Mutating a Nanobody Against a Small-Conductance Mechanosensitive Channel

The target was a small-conductance mechanosensitive channel from Paracoccaceae, or possibly one domain of it. Channels of this family open in response to membrane tension.

Target sequence: MPNSEIWNQVITNYSVYDTRRAEWTFGVGYGSNLAEAERVIRDTILSDERSKTEPEPFIQVNNLGESSVDFLVRVWVSSADHFQYQADMKRKVKEALDANGIEIPFPARTLYQVGPE

The binding site was mostly helical. One stretch of the target ran from Arg39 to Ser47 and led into a loop of Asp48, Glu49 and Arg50, while another ran from Gln84 to Asn100. The binder was a nanobody of 125 residues, numbered here sequentially along the chain rather than by an antibody scheme.

Starting nanobody: QVQLQESGGGLVQAGGSLRLSCAASGRTSSISAMGWFRKAPGKEREFVAAILSRGGDTYYADSVKGRFAFSRDNAKNTVYLQMNSLKPEDTAVYYCVAVDYYIYNLENEKLYQYWGQGTQVTVSS

This is the structural model for those sequences.
Amino acid sequence: MPNSEIWNQVITNYSVYDTRRAEWTFGVGYGSNLAEAERVIRDTILSDERSKTEPEPFIQVNNLGESSVDFLVRVWVSSADHFQYQADMKRKVKEALDANGIEIPFPARTLYQVGPE
Amino acid sequence: QVQLQESGGGLVQAGGSLRLSCAASGRTSSISAMGWFRKAPGKEREFVAAILSRGGDTYYADSVKGRFAFSRDNAKNTVYLQMNSLKPEDTAVYYCVAVDYYIYNLENEKLYQYWGQGTQVTVSS
């Protein structure tokens, strides 16, 4: 029979350390004040204690899409926090942009219209 | 998933002082701002003060500026509202509030996610 203490020691010794990079793209409307949008994103990130500041968060417009100006955002966090942080921050940034009056347009997508409807 | 616990309310004579405390628990690492609102009988709820987690900047309603001081103990996830030179018009239920995303308009009560139960402050003449 496998010894449960041995399995527990193996699990305890398994090390996923260090940091992982969280990354998102946040789109804002073309009529938006981009400096204010960047500030809202940055301040939301930096207020979360999980956000590492070394390396510094990367926040820049990196794409002009069909309906949005897209910010590429990269933040380092502990590997243990990465999954929850990625999800949490997507919500928090979306809510922060909304609360500060910054438009978040729908993603562009192909519409299929079948028949005369 | 943040809980807020107020304490320090009570009865005080006009000109006196009280110190309110608000302890945050739960997912406190994500708090962006904390603040205080108050509700007096027959009045709308009003902003009192706020503190930003980043930088620790504080903001006050004009009616309390210079008399109230807001501070934070980061190690304990606790904020304090020192209330000096109290007036009967400061009588209200004081609510601790928090939000986990950045808000530009700190005075807008609708933007805060978490609310404490309130603590009564009564200033007698």
């Amino acid at each position: 029979m496998p010894n449960s203490e041995i399995w527990n020691q193996v699990i305890t010794n398994y090390s996923v350390y260090d940091t992982r990079r969280a990354e998102w793209t946040f789109g804002v409307g073309y009529g938006s004040n981009l400096a204010e949008a960047e500030r809202v994103i940055r301040d939301t990130i930096l207020s979360d204690e999980r956000s590492k500041t070394e390396p510094e968060p990367f926040i820049q417009v990196n794409n002009l899409g069909e309906s949005s100006v897209d910010f590429l955002v990269r933040v380092w966090v502990s590997s243990a926090d990465h999954f929850q942080y990625q999800a949490d921050m997507k919500r928090k940034v979306k809510e922060a942009l909304d609360a500060n009056g910054i438009e978040i347009p729908f993603p562009a997508r192909t519409l299929y219209q079948v028949g005369p409807e | 998933q943040v809980q807020l616990q107020e304490s320090g309310g009570g009865l005080v004579q006009a000109g006196g002082s009280l110190r309110l405390s608000c302890a945050a628990s739960g997912r406190t690492s994500s708090i962006s701002a904390m603040g205080w609102f108050r509700k007096a009988p027959g009045k709308e709820r009003e902003f009192v003060a706020a503190i930003l987690s980043r930088g620790g900047d504080t903001y006050y309603a004009d009616s309390v500026k210079g008399r109230f001081a807001f501070s934070r103990d980061n190690a304990k996830n606790t904020v304090y509202l020192q209330m000096n030179s109290l007036k009967p018009e400061d009588t209200a239920v004081y609510y601790c509030v928090a939000v986990d995303y950045y808000i530009y308009n700190l005075e807008n009560e609708k933007l805060y996610q978490y609310w404490g139960q309130g603590t009564q402050v009564t200033v007698s003449s």

All structures and effects described here were computed, and none came from a binding measurement. In each round, a mutation was made in the parent, meaning the best design so far, and the variant was compared with it.

Round 1. Met34Val shortened a CDR1 residue that had no lasting contact with the target. Predicted affinity was essentially unchanged, and the parent was kept. Valine made no steady contact either, so the position seemed to have little direct part in the interface.

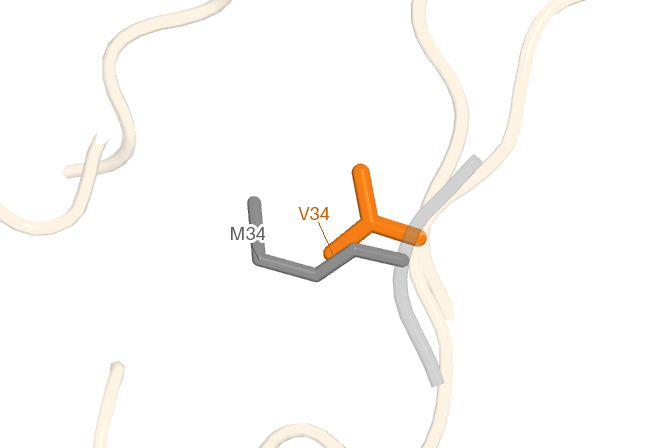
Met34Val, with the old side chain in gray and the new in orange; target residues are blue in these close-ups, but none lies near enough to be drawn here. The close-ups each come from a single predicted structure, whose polar contacts are dashed; some don't hold up in repeat predictions, and the text doesn't count them.

Round 2. Ser32Thr added a methyl group to a CDR1 serine that grazed the target's Ser47. Predicted affinity fell sharply, and the mutation was discarded. The variant could not be placed on the target with confidence. Threonine retains the hydroxyl, so the likely problem was the extra bulk or the branch near the backbone.

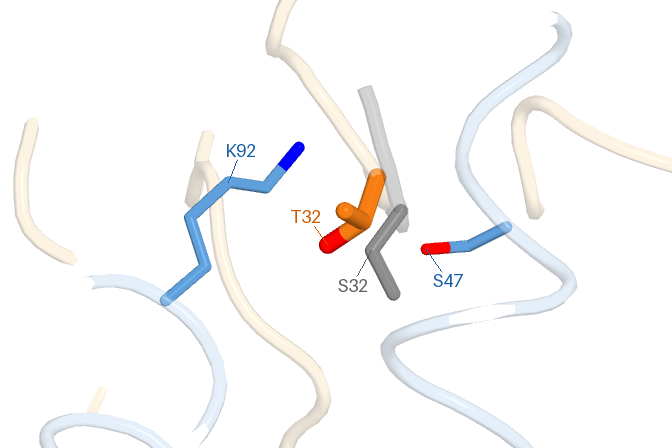
Ser32Thr with target residues Ser47 and Lys92.

Round 3. Tyr104Thr replaced a CDR3 tyrosine whose contact with the target was a backbone hydrogen bond to Asn100. The variant came out ahead in the prediction and became the parent. Thr104 kept that bond, formed another hydrogen bond to Asn100 and packed against it. A short side chain probably held its hydroxyl within reach of the asparagine, whereas tyrosine carried its own too far out.

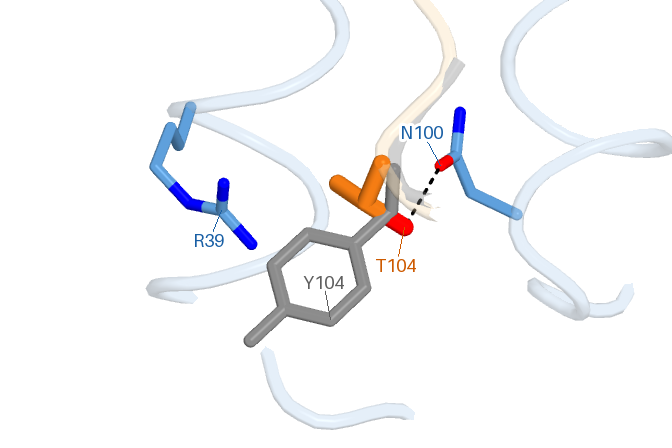
Tyr104Thr with target residues Arg39 and Asn100.

Round 4. Tyr102Met altered a CDR3 residue that lay against the target's Val40, Asp43 and Thr44, hydrogen-bonded to Arg39, and made backbone hydrogen bonds to Thr44 and Asn100. The result was a far poorer predicted binder, so Tyr102 stayed. No reliable binding arrangement emerged. Methionine is hydrophobic but flexible, and it presumably could not replace a flat ring and hydroxyl on this partly polar surface.

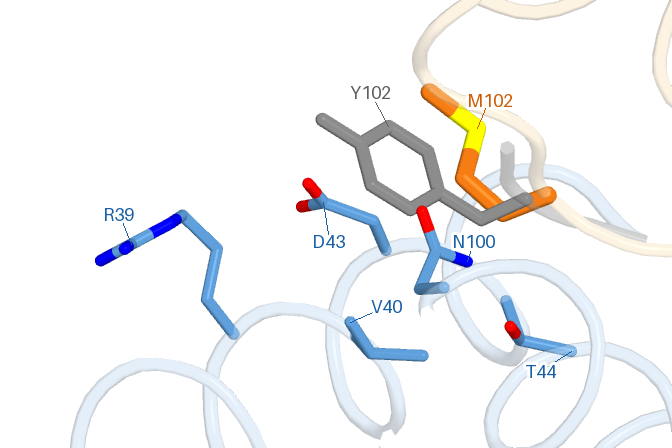
Tyr102Met with target residues Arg39, Val40, Asp43, Thr44 and Asn100.

Round 5. Arg54Trp put a large aromatic group in CDR2, where the parent's arginine rested on the target's Leu46. Predicted affinity was lower, and the parent stood. Tryptophan packed against Ser47 as well as Leu46, so a wider contact did not mean a better design. Its rigid ring may have fitted the helix surface awkwardly.

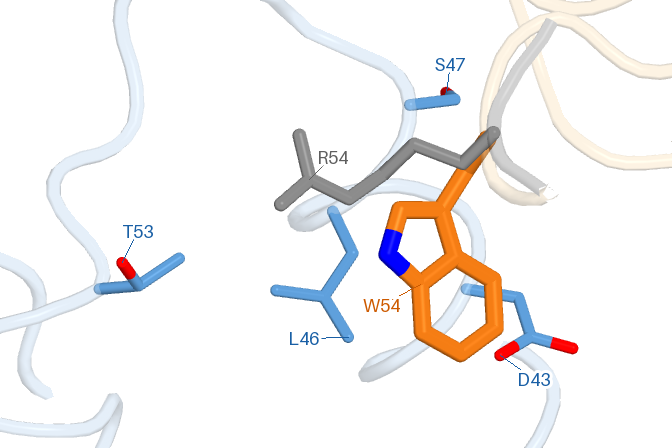
Arg54Trp with target residues Asp43, Leu46, Ser47 and Thr53.

Round 6. Tyr101Ser removed a CDR3 ring that lay across the target's Lys92, Glu95, Ala96 and Ala99. This variant was expected to be a much weaker binder and was dropped. Its position on the target became uncertain. The alanines and the aliphatic parts of lysine and glutamate offer a broad nonpolar surface, which serine was probably too small to cover.

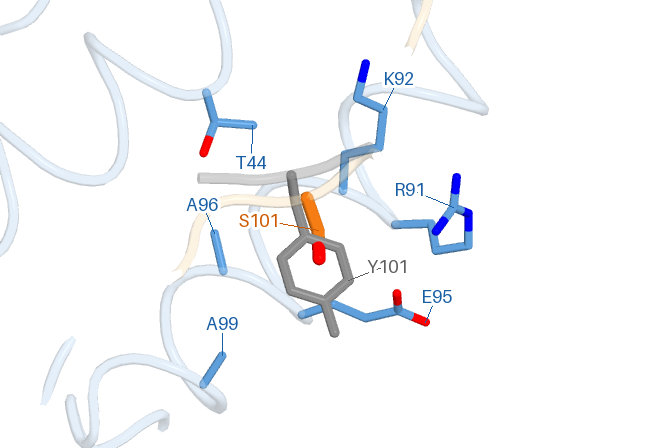
Tyr101Ser, laid onto the parent's pose, with target residues including Lys92, Glu95, Ala96 and Ala99.

Round 7. Arg54Ile returned to the CDR2 arginine that touched the target's Leu46. The variant drew level with the parent in the prediction and was not adopted. Ile54 packed against Asp43, Leu46 and Ser47, while the binder's Thr104 lost its packing on the target's Asn100. Since isoleucine also lacks a charge, the setback with tryptophan more likely reflected size or shape than the loss of charge alone.

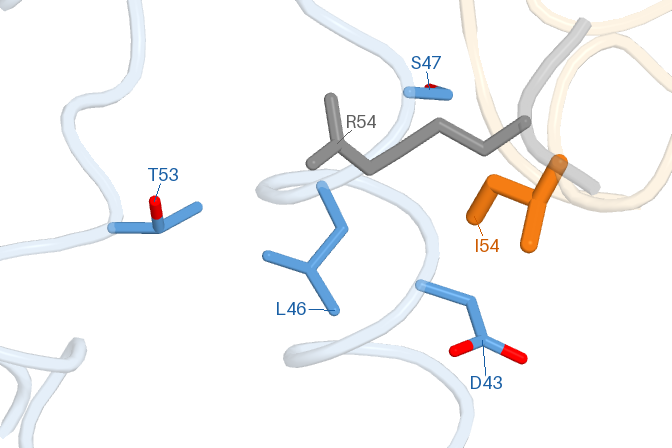
Arg54Ile with target residues Asp43, Leu46, Ser47 and Thr53.

Round 8. Ser32His introduced an imidazole ring at the CDR1 position that lightly touched the target's Ser47. The variant came out far behind in the prediction, and serine was retained. As with threonine, no trustworthy complex was obtained. Both replacements were larger than serine but differed in shape, which suggested a shortage of room.

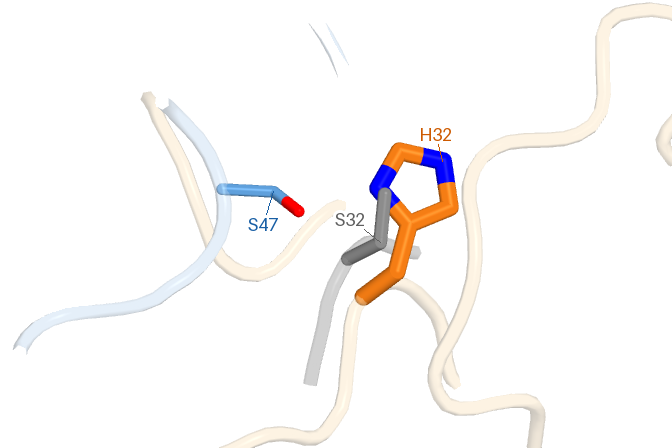
Ser32His with target residue Ser47.

Round 9. Thr104Ser took a methyl group from the CDR3 residue that packed against the target's Asn100 and hydrogen-bonded to it. Predicted affinity rose, making this variant the new parent. Ser104 kept the hydrogen bonds but gave up the packing. The binder's Tyr102 now packed on Asn100, and its Gln113 formed a hydrogen bond to the target's Glu95. The smaller side chain may have let the loop settle more closely while preserving the useful hydroxyl.

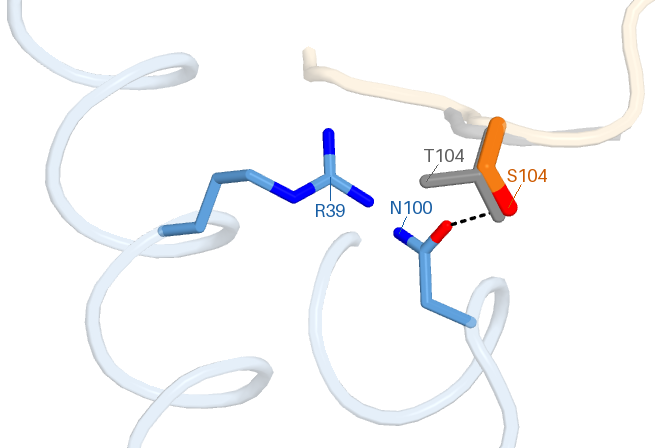
Thr104Ser with target residues Arg39 and Asn100.

Round 10. Tyr102Met was repeated in the new parent, where the tyrosine packed against the target's Asn100 in addition to its earlier contacts with Arg39, Val40, Asp43 and Thr44. Predicted affinity again fell steeply, and the parent was unchanged. The variant had no dependable placement. The preference for tyrosine thus held with either threonine or serine at binder position 104.

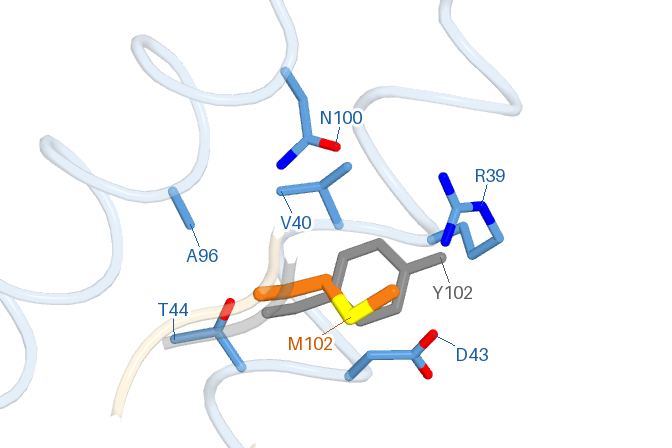
Tyr102Met with target residues Arg39, Val40, Asp43, Thr44, Ala96 and Asn100.

Round 11. Leu111Ile swapped in an isomer for the CDR3 leucine that rested on the target's Ala99. The variant was a much poorer predicted binder and was set aside. How it would sit on the target was left unresolved. So modest a contact did not explain so large an effect, although moving the branch closer to the backbone may have disturbed the loop's shape.

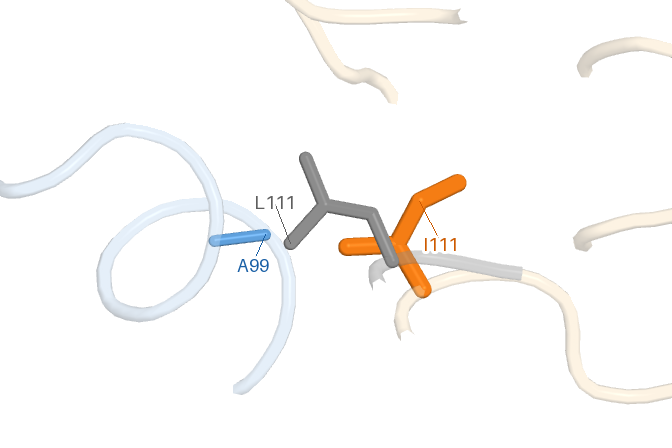
Leu111Ile with target residue Ala99.

Round 12. Ser29Tyr enlarged a CDR1 residue that, in the parent, only brushed the target's Asp48 and Arg50. Predicted affinity was much higher, and the mutation was carried forward. Tyr29 packed against Glu49 and Arg50, and its backbone hydrogen-bonded to that of Glu49, a bond also seen with serine in the starting design. The binder's Ser30 gained a hydrogen bond to the target's Lys92. The ring probably gave the long side chains of the target loop a surface to rest on, steadying CDR1.

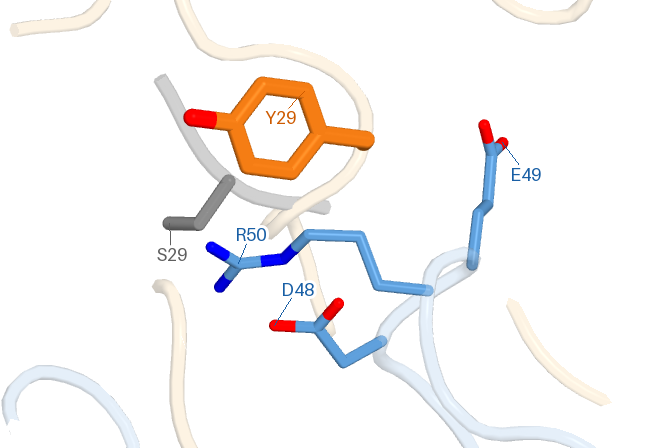
Ser29Tyr, with the old binder laid onto the new pose, and target residues Asp48, Glu49 and Arg50.

Round 13. Ser53Arg placed a positive charge at a CDR2 position that had no persistent target contact. Predicted affinity stayed about the same, so the parent remained. Arg53 packed against the target's Ser47 and Glu49 and formed a salt bridge with the latter. The cost of desolvating the charges and ordering a flexible side chain may have offset the attraction.

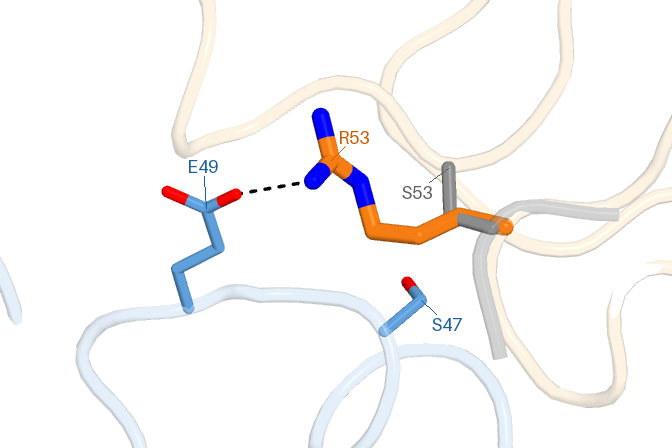
Ser53Arg with target residues Ser47 and Glu49.

Round 14. Asp57Ser removed a negative charge from a CDR2 residue that did not steadily touch the target. The prediction barely distinguished the variant from the parent, which was kept. Serine likewise found no partner, suggesting that this position lay outside the interface.

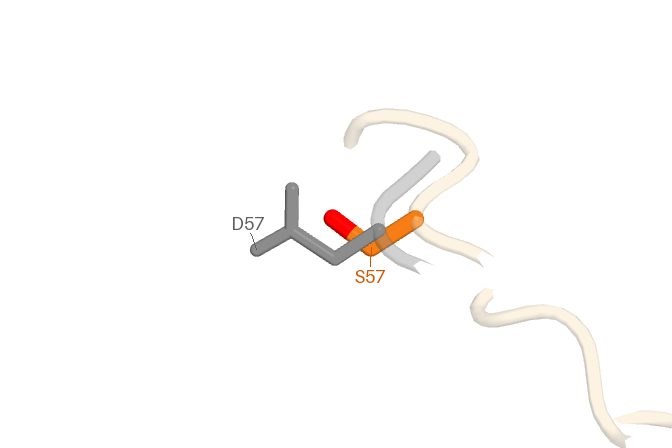
Asp57Ser, with no target residue near enough to be drawn.

Round 15. Tyr29Phe removed the hydroxyl from the CDR1 residue that packed against the target's Glu49 and Arg50 and shared a backbone hydrogen bond with Glu49. The variant was an equally good predicted binder, within the limits of the comparison, and tyrosine was left in place. Phe29 preserved all those contacts. The benefit in round 12 therefore seemed to come from the ring rather than the hydroxyl.

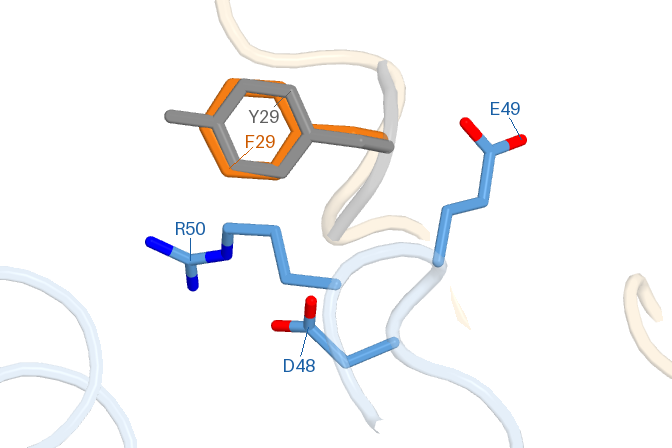
Tyr29Phe with target residues Asp48, Glu49 and Arg50.

The best design was that of round 12, which differed from the start by Ser29Tyr + Tyr104Ser. It was expected to be a much stronger binder than the starting nanobody, and its interface was modelled with confidence.

Final nanobody: QVQLQESGGGLVQAGGSLRLSCAASGRTYSISAMGWFRKAPGKEREFVAAILSRGGDTYYADSVKGRFAFSRDNAKNTVYLQMNSLKPEDTAVYYCVAVDYYISNLENEKLYQYWGQGTQVTVSS

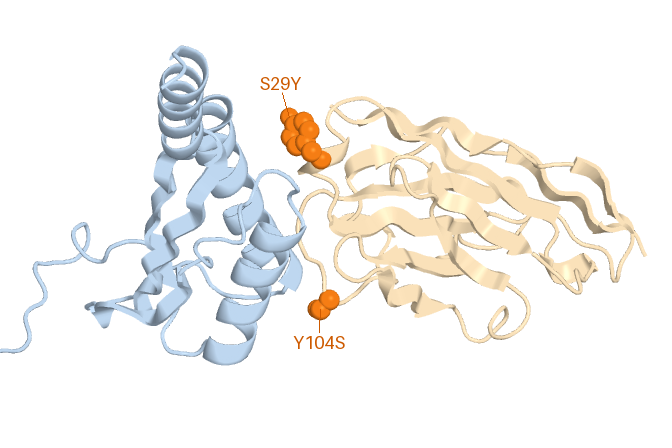
The final complex, with the target in pale blue, the binder in pale orange and the side chains that differ from the start as orange spheres.

Overall, the predictions favored an interface carried by aromatic rings, with small polar residues nearby. In CDR3, they favored Tyr101 across the target's Lys92, Glu95, Ala96 and Ala99, Tyr102 against Val40, Asp43, Thr44 and Asn100, and Leu111 on Ala99. Binder position 104 did best with a small hydroxyl-bearing side chain facing the target's Asn100, with serine ahead of threonine. In CDR1, position 29 called for a ring, tyrosine or phenylalanine, against the target's Glu49 and Arg50. Position 32 called for serine, which hydrogen-bonded to the target's Ser47 in the final model.

That model also had salt bridges from the binder's Arg27, Arg54 and Asp100 to the target's Asp88, Asp43 and Arg91, respectively. Of these binder residues, only Arg54 was varied, and isoleucine served about as well. The mutations tried at binder positions 34, 53 and 57 brought no predicted gain. The predictions argued against removing the ring at binder position 101 or 102, enlarging residue 32, and placing isoleucine at 111 or tryptophan at 54.